# Mutational analysis of a minibinder against beta-hydroxyacyl-ACP dehydratase

The target was beta-hydroxyacyl-ACP dehydratase from Verrucomicrobiota.

Target sequence: MTRKKKTAAVESGHSSPVTGQFLGLPHRPPFVFVRKLIACEPGVSAECETQFSADDPMLAGHFPGDPLVPGVILTEALAQTAGIAAASAHPEHAQPRFLLSAIRQMKFFHAVRPEKRIVLRAEKLGEVGQLLQFKVEADVDGKRVAEGELVLSKSGANHYQ

Starting binder sequence: SEEEEEEEILLQQFEDFELWAKLLAKQNGGNSKVKVSMKVSKEKEDGEDVYVFDVDLVIVPIN

Backbone model:
């Protein structure tokens, strides 16, 4: 008999609720871009945090001598946060796959340096058919560094692939 | 030097999103088209100019 409590971060035999809902992102090793789940309202919203080390191989070419977190990586971290919010509405064994279908009005206000704690938030705005719309935001030191809207598509069976 | 370096950083951002868009299109075995629109603008944040990088991206199923 197993005792579980607190947030979902401690539930499933793994300490992280973030898993590969986005089937192996292209060309990089499977990275978990979200390090910690701070809060989650199942099917509605999620707040996460992440951090990228200054010597992270993803930053080596971006930009040599002055590493910055690429906007595409920050966007993927926000998509994973939205995916957590969406997936949490389903039991772990019955979660659909959620694929990024659109980015709308994603704005990047400030470069993000390595080692900074990044707070990621996603809130579902609505659902039309298999499309889920999310408002997303990323903050560093209480200041907005990125915000926009993501659309995820719910697809297929929840069998792992 | 600062202006040139800043411009190179922005150009690299565009290239990163273009590459990523192509990889997203391959998620479904190449039966999706990806449209990407990117621009840079200047906005005010409490008295200072900041460059804002705007991205729109859509994955369109082909059939």
């Amino acid at each position: 008999m197993t005792r579980k409590k607190k947030t979902a971060a401690v539930e499933s035999g793994h300490s992280s609720p973030v898993t590969g809902q986005f089937l192996g992102l292209p060309h990089r090793p499977p990275f978990v871009f979200v390090r910690k789940l701070i809060a989650c309202e199942p099917g509605v919203s999620a707040e996460c945090e992440t951090q990228f080390s200054a010597d992270d191989p993803m930053l080596a070419g971006h930009f040599p001598g002055d590493p910055l977190v690429p906007g595409v990586i920050l966007t993927e971290a926000l998509a994973q946060t939205a995916g957590i919010a969406a997936a949490s509405a389903h039991p772990e064994h019955a979660q659909p796959r959620f694929l990024l279908s659109a980015i709308r009005q994603m704005k990047f206000f400030h470069a993000v340096r390595p080692e900074k704690r990044i707070v990621l938030r996603a809130e579902k705005l609505g659902e039309v058919g298999q499309l889920l719309q999310f408002k997303v935001e990323a903050d560093v030191d209480g200041k907005r560094v990125a915000e926009g809207e993501l659309v995820l598509s719910k697809s297929g069976a929840n069998h792992y692939q | 030097s600062e202006e040139e370096e800043e411009e190179e950083i922005l150009l690299q951002q565009f290239e990163d999103f273009e590459l990523w868009a192509k990889l997203l299109a391959k998620q479904n075995g190449g039966n999706s088209k990806v449209k990407v629109s990117m621009k840079v603008s200047k906005e005010k944040e409490d008295g200072e100019d900041v460059y804002v990088f705007d991205v729109d991206l859509v994955i369109v199923p082909i059939n």

All structures and binding effects described here were computed rather than measured.

## Step 1. V50E

Introduced into the binder's second strand, V50E gave a predicted affinity that was essentially conserved. Valine and glutamate alike only grazed target loop residues Phe109 and His110, suggesting a peripheral position able to accept a charge. The hydrogen bond from binder Glu45 to target His110 disappeared at no evident cost. The starting design remained the parent sequence, the best so far and the basis for further mutation.

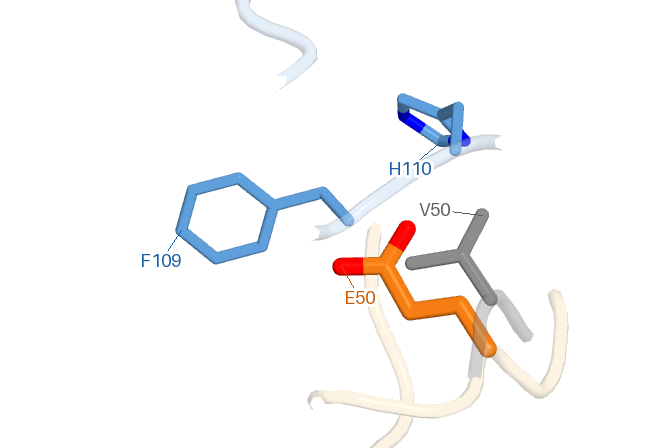
V50E beside target Phe109 and His110, with the old side chain in gray, the new one in orange and target residues in blue. The close-ups each come from a single predicted structure, whose polar contacts are dashed; only those that persist from model to model count as bonds in the text.

## Step 2. E45M and F53G

Swapped into the parent sequence, E45M and F53G together impaired predicted binding. Glu45, on the binder's first strand, had hydrogen-bonded to target His110, while Phe53, on the second, had packed against target Phe108 and paired with its backbone. The variant could not be placed reliably on the target and was discarded. Glycine removes the ring and favors strands poorly, a plausible cause, although the mutations were not tested separately.

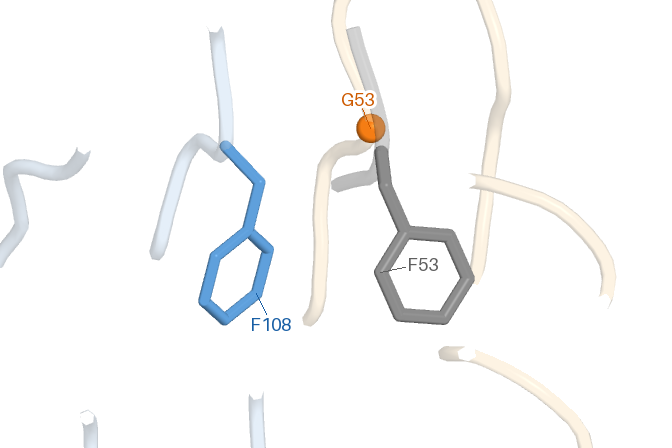
F53G shown with target Phe108.

## Step 3. L57Y

Judged against the parent sequence, the L57Y variant's predicted hold on the target was looser. Leu57, on the binder's second strand, had rested against target Ile103 and shared a backbone hydrogen bond with it. No dependable arrangement emerged with tyrosine, whose larger, polar-tipped ring may not fit where the strands meet. Leucine was retained.

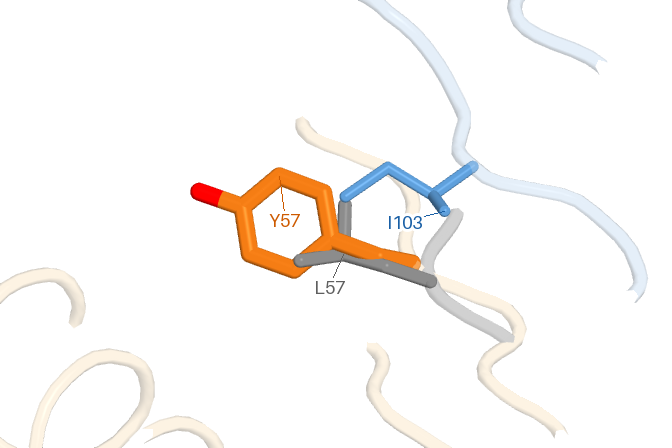
L57Y shown with target Ile103.

## Step 4. F17L

Introduced into the binder's helix, F17L left the computed affinity about the same. Phe17 had contacted target Gly71, Val72 and Phe108, whereas leucine reached only Val72. The binder shifted, bringing its Leu23, Leu24 and Gln27 against target Phe31. Meanwhile, binder Glu45 and Phe53 lost their hydrogen bonds to target His110 and Phe108, and binder Val52 left target Phe109. The new packing may have offset these losses. The mutation was not kept.

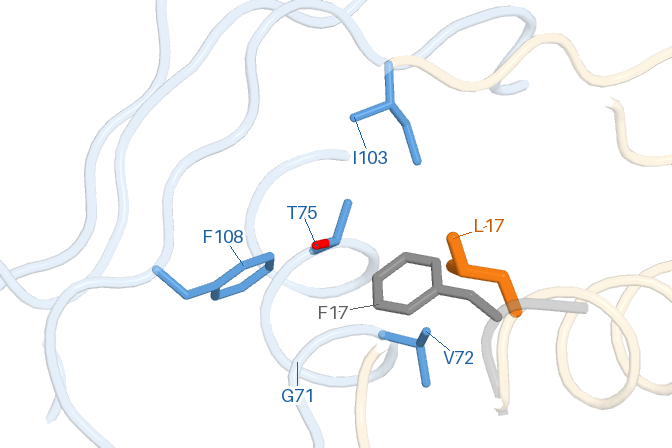
F17L among target Gly71, Val72, Thr75, Ile103 and Phe108.

## Step 5. L23Q and L57Y

Placed together in the parent sequence, L23Q and L57Y weakened modelled binding. Leu23 of the binder's helix had made no persistent target contact, whereas binder Leu57 had paired with and packed against target Ile103. The variant had no trustworthy binding geometry and was dropped. Because L57Y alone had behaved similarly, the tyrosine probably sufficed to explain the result; the glutamine did not rescue it.

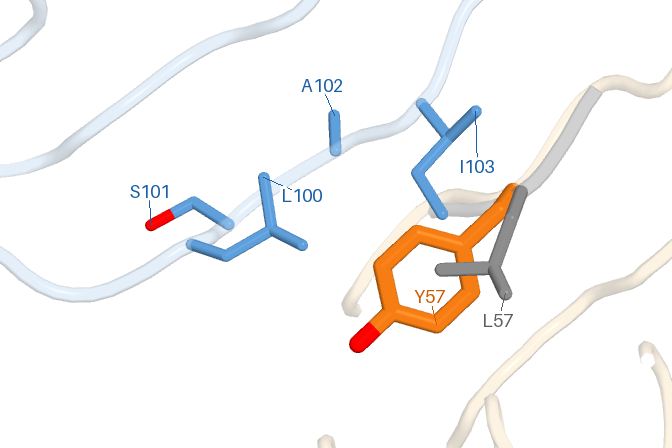
L57Y alongside target Leu100, Ser101, Ala102 and Ile103.

## Step 6. E5R

Compared with the parent sequence, the E5R variant was predicted to hold the target more firmly. Glu5, near the start of the binder's helix, had lacked a stable partner. Arginine reached a target loop, packing against Phe63 and Asp66 and forming both a salt bridge with Asp66 and a hydrogen bond to its backbone. A long, positive side chain presumably suited this acidic spot better than a negative one. Binder Asp16, Trp20 and Leu23 also gained packing against target His62, Phe22 and Leu23, respectively. E5R was carried forward.

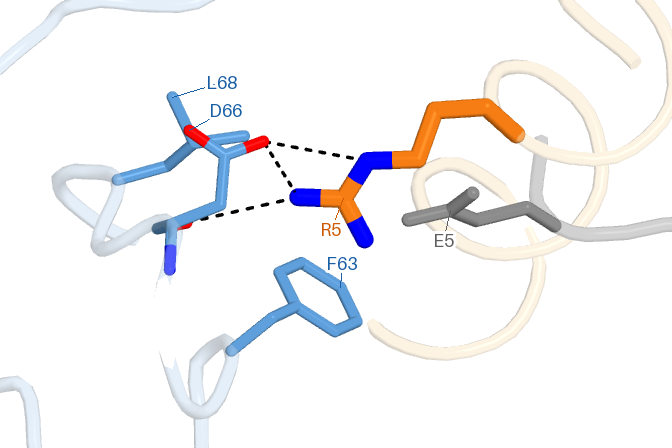
E5R near target Phe63, Asp66 and Leu68.

## Step 7. I9Y and V55M

Introduced together, I9Y and V55M gave a predicted affinity close to the parent's. In the binder's helix, Tyr9 kept isoleucine's contacts with target Phe63 and Leu68, added Ala111 and hydrogen-bonded to the Val69 backbone. On the second strand, binder Met55 gained packing against target Ile103 and Met106 and kept the backbone bond to Met106, but lost that to Gln105. Gains and losses may have cancelled, and neither mutation was adopted.

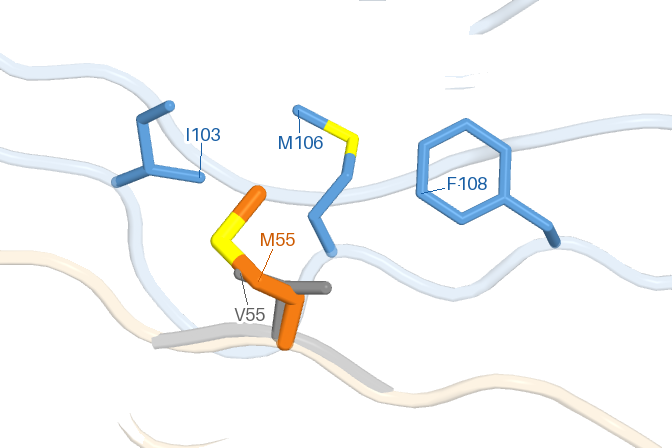
V55M beside target Ile103, Met106 and Phe108.

## Step 8. W20Y

Swapped into the parent sequence, W20Y boosted predicted binding. Trp20, in the binder's helix, had lain against target Phe22, Val72, Thr75, Leu100 and Ile103. Tyrosine kept all but Phe22 and added a hydrogen bond to target Glu76. Its advantage probably came from covering a largely hydrophobic patch while offering a hydroxyl to the adjacent carboxylate. Binder Leu24 also gained packing against target Leu100, and binder Asn28 a hydrogen bond to that residue's backbone, although the contact between the two chains' Leu23 residues was lost. W20Y joined the parent sequence.

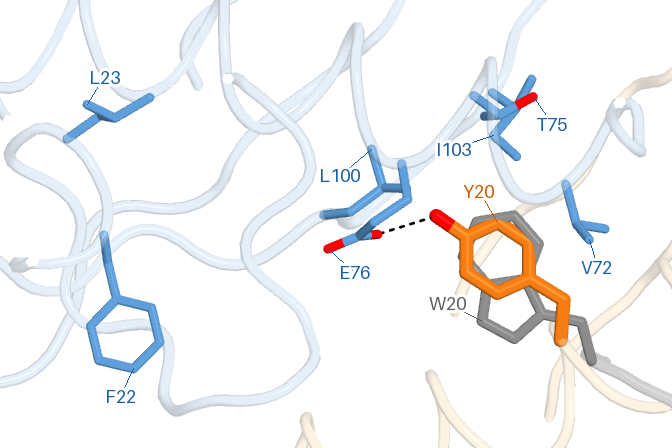
W20Y among target Phe22, Leu23, Val72, Thr75, Glu76, Leu100 and Ile103.

## Step 9. D54I

Judged against the parent sequence, the D54I variant's modelled hold was firmer. Asp54, on the binder's second strand, had formed a salt bridge with target Lys107. Isoleucine instead packed against Lys107 and Gln105, and binder Asp56 gained packing and a hydrogen bond with target Gln105. Exposed salt bridges often contribute little, and a beta-branched residue may have steadied the strand while covering the aliphatic parts of these target side chains. D54I was retained.

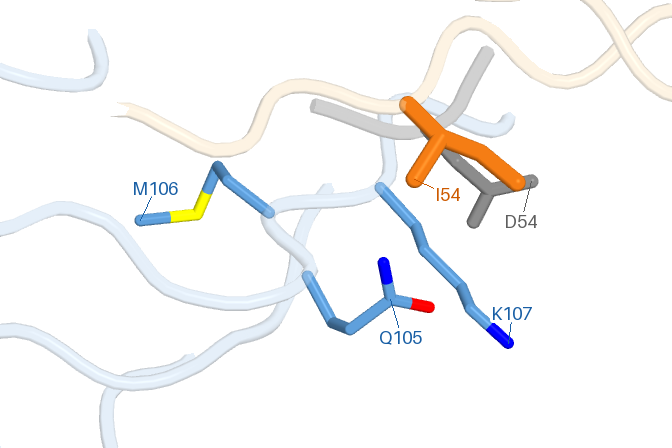
D54I alongside target Gln105, Met106 and Lys107.

## Step 10. F17S and L23Y

Introduced into the binder's helix, F17S and L23Y gave a predicted affinity that was severely compromised. Phe17 had packed against target Gly71, Val72, Thr75 and Phe108, but serine scarcely reached Val72. Binder Leu23 had touched target Phe22, whereas tyrosine found no lasting partner. Added packing between binder Arg5 and target Asp66 did not compensate. Since leucine had been tolerated at position 17, lost hydrophobic bulk was a likely cause, though L23Y may have contributed. Both were discarded.

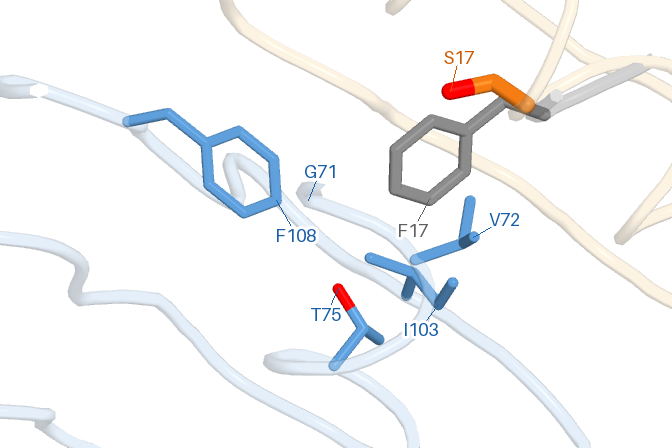
F17S among target Gly71, Val72, Thr75, Ile103 and Phe108.

## Step 11. N28H and V58T

Substituted into the parent sequence, N28H and V58T strengthened computed binding. His28, in the binder's helix, preserved asparagine's contact with target Leu99 and its hydrogen bond to the Leu100 backbone, and added packing against Ser101. On the second strand, binder Thr58 only brushed target Ser101 and Ala102, as valine had, and now also Arg104. The imidazole's broader surface offered one explanation and a more polar residue at the margin another, but the effects could not be separated. Both mutations were carried forward.

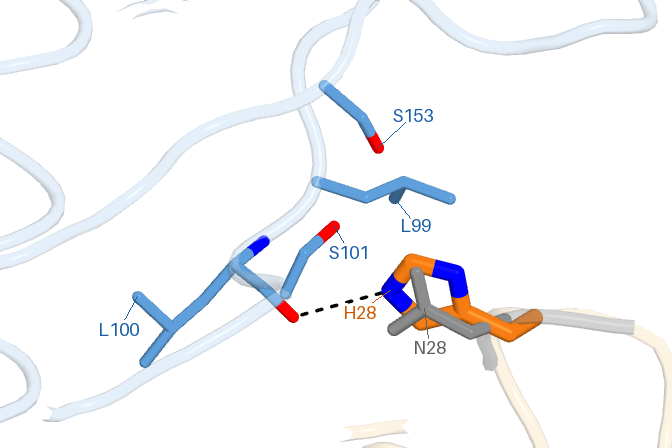
N28H near target Leu99, Leu100, Ser101 and Ser153.

## Step 12. D16E

Relative to the parent sequence, the D16E variant's predicted hold was neither firmer nor looser. At this helix position, both acids hydrogen-bonded to target His62 and contacted Val72, which may explain their equivalence, although glutamate no longer packed against His62. Binder Phe17 gained contact with target Ile103, while binder Glu8 lost contact with target Phe63. Aspartate was kept.

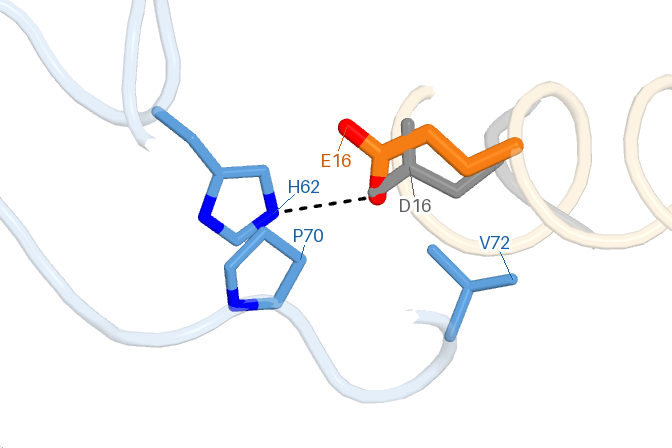
D16E beside target His62, Pro70 and Val72.

## Step 13. V55Y

Introduced into the binder's second strand, V55Y lowered the expected affinity. Tyrosine preserved valine's backbone hydrogen bonds with target Gln105 and Met106 and added packing against Phe108, so the contacts did not explain the decline. A rigid ring may have been harder to accommodate than the flexible methionine tolerated alongside I9Y. Valine stayed.

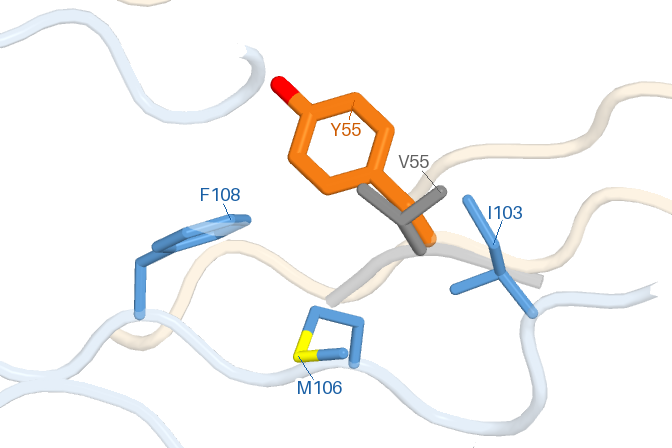
V55Y beside target Ile103, Met106 and Phe108.

## Step 14. K39R

Swapped into the parent sequence, K39R did not appreciably alter predicted binding. Lys39, on the binder's first strand, had no regular target contact, and arginine only skimmed target Gln105. Preserving the charge at such a marginal position apparently mattered little, and the mutation was not adopted.

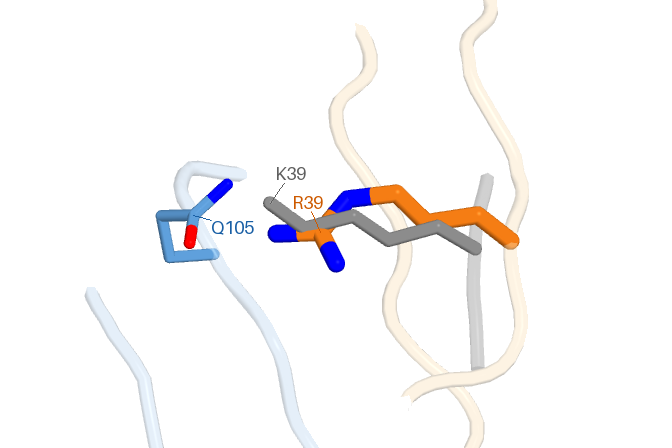
K39R shown with target Gln105.

## Step 15. L10I

Judged against the parent sequence, the L10I variant's computed hold was much the same. Neither side chain at this position in the binder's helix engaged the target consistently, so exchanging the two hydrophobic isomers probably left the interface undisturbed. Leucine remained.

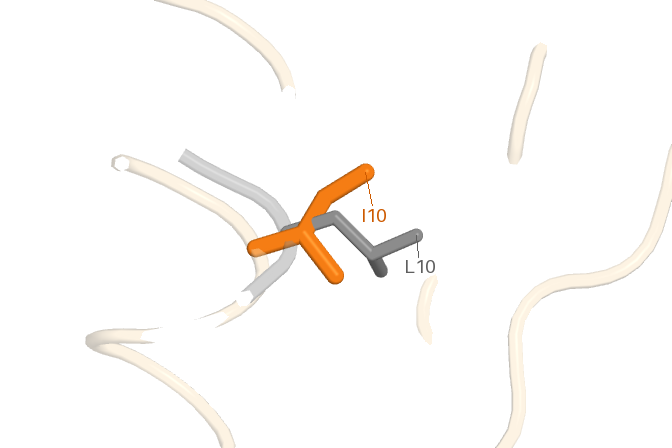
L10I, with no target residue near enough to be drawn.

## Step 16. E8W

Introduced into the binder's helix, E8W compromised the predicted affinity. Glutamate and tryptophan both lay against target Phe63, so the larger ring found no new partner, while binder Gln12 lost its packing against target His62. The indole may have disturbed the fit of the helix against this loop. The mutation was rejected.

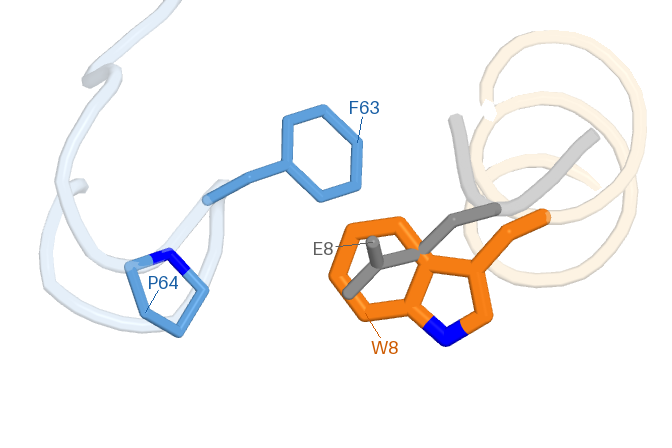
E8W near target Phe63 and Pro64.

## Step 17. E45I

Placed in the parent sequence, E45I left modelled binding essentially unchanged. This first-strand position traded a hydrogen bond to target His110 for packing against Phe109, apparently an even exchange. Such tolerance suggested, without proving, that F53G had been the more damaging mutation in step 2. Glutamate was retained.

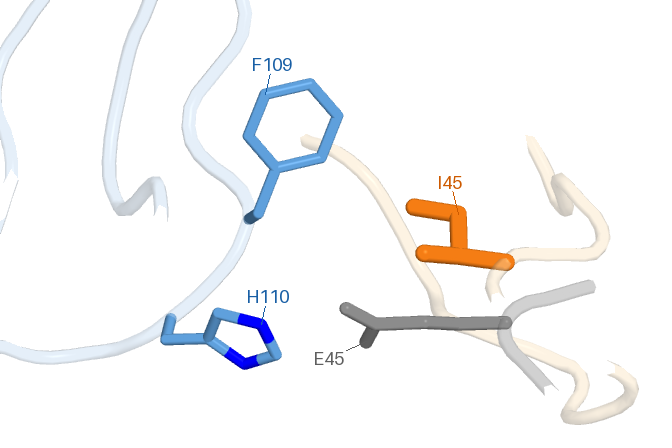
E45I beside target Phe109 and His110.

## Step 18. Q12Y

Compared with the parent sequence, the Q12Y variant was predicted to hold the target more loosely. Both residues packed from the binder's helix against target His62 and Phe63. Binder Phe17 and Leu19 gained contacts with target Ile103 and Leu23, respectively, but binder Glu8 lost target Phe63, and binder Arg5 came close to target Arg113. The lost packing and repulsion between the arginines may have outweighed the gains. Glutamine was kept.

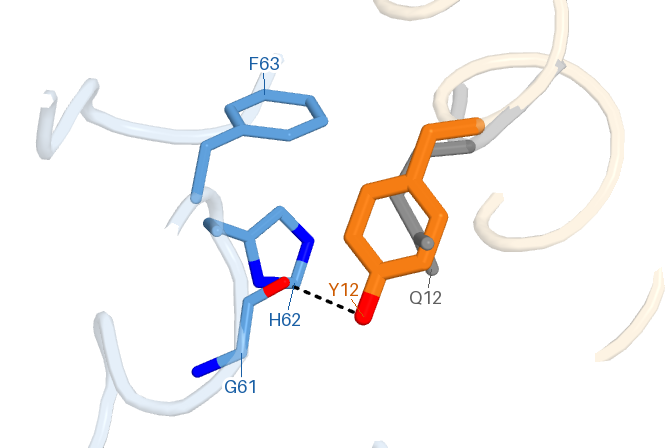
Q12Y near target Gly61, His62 and Phe63.

## Step 19. Y20W

Introduced into the binder's helix, the reversion Y20W reduced the predicted affinity. Tryptophan kept tyrosine's packing against target Val72, Thr75, Glu76, Leu100 and Ile103 and added Phe22, but lost the hydrogen bond to Glu76. In agreement with step 8, this implied that the polar interaction was worth more than extra aromatic surface. Tyrosine was retained.

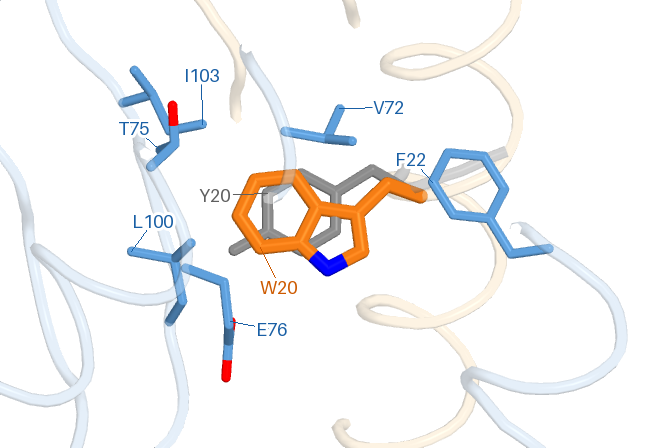
Y20W among target Phe22, Val72, Thr75, Glu76, Leu100 and Ile103.

## The final design and the target's preferences

The best design combined E5R, W20Y, N28H, D54I and V58T. Its predicted binding was far better than that of the starting design, and its interface was modelled with confidence.

Final binder sequence: SEEEREEEILLQQFEDFELYAKLLAKQHGGNSKVKVSMKVSKEKEDGEDVYVFIVDLTIVPIN

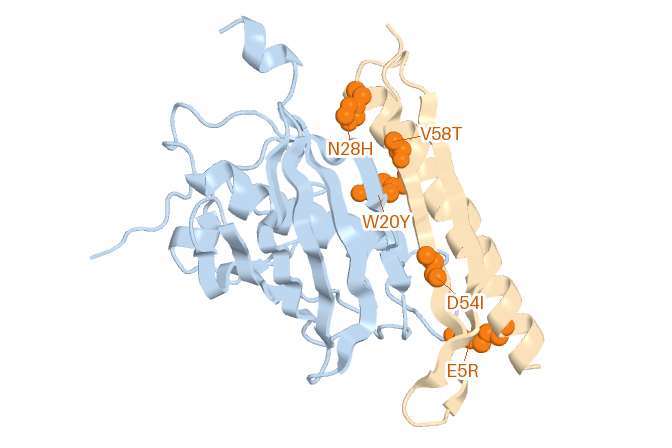
The final complex, with the target in pale blue, the binder in pale orange and side chains that differ from the start as orange spheres.

The predictions favored a binder that paired one strand with the target's backbone and laid a helix alongside. Binder Phe53, Val55, Leu57 and Ile59 supplied backbone hydrogen bonds along the target segment from Ser101 to Phe108. Hydrophobic side chains suited this strand, including isoleucine at position 54 in preference to a salt-bridging aspartate, while binder Asp56 provided a polar partner for target Gln105.

On the helix, the models favored a substantial hydrophobic residue at position 17 near target Val72, tyrosine at 20 to bond with target Glu76, and arginine at 5 opposite target Asp66. Binder Gln13 bonded to the backbone of target Gly71, and either acid at 16 served target His62. Binder His28, favored jointly with Thr58, engaged target Leu99 to Ser101.

The predictions argued against tyrosine at binder positions 12, 55 and 57 and tryptophan at 8 and 20. Serine at 17 and glycine at 53 also appeared worth avoiding, although each was tested only with another mutation. Overall, matching the target's local charge and hydrogen-bonding groups was favored over simply adding aromatic bulk.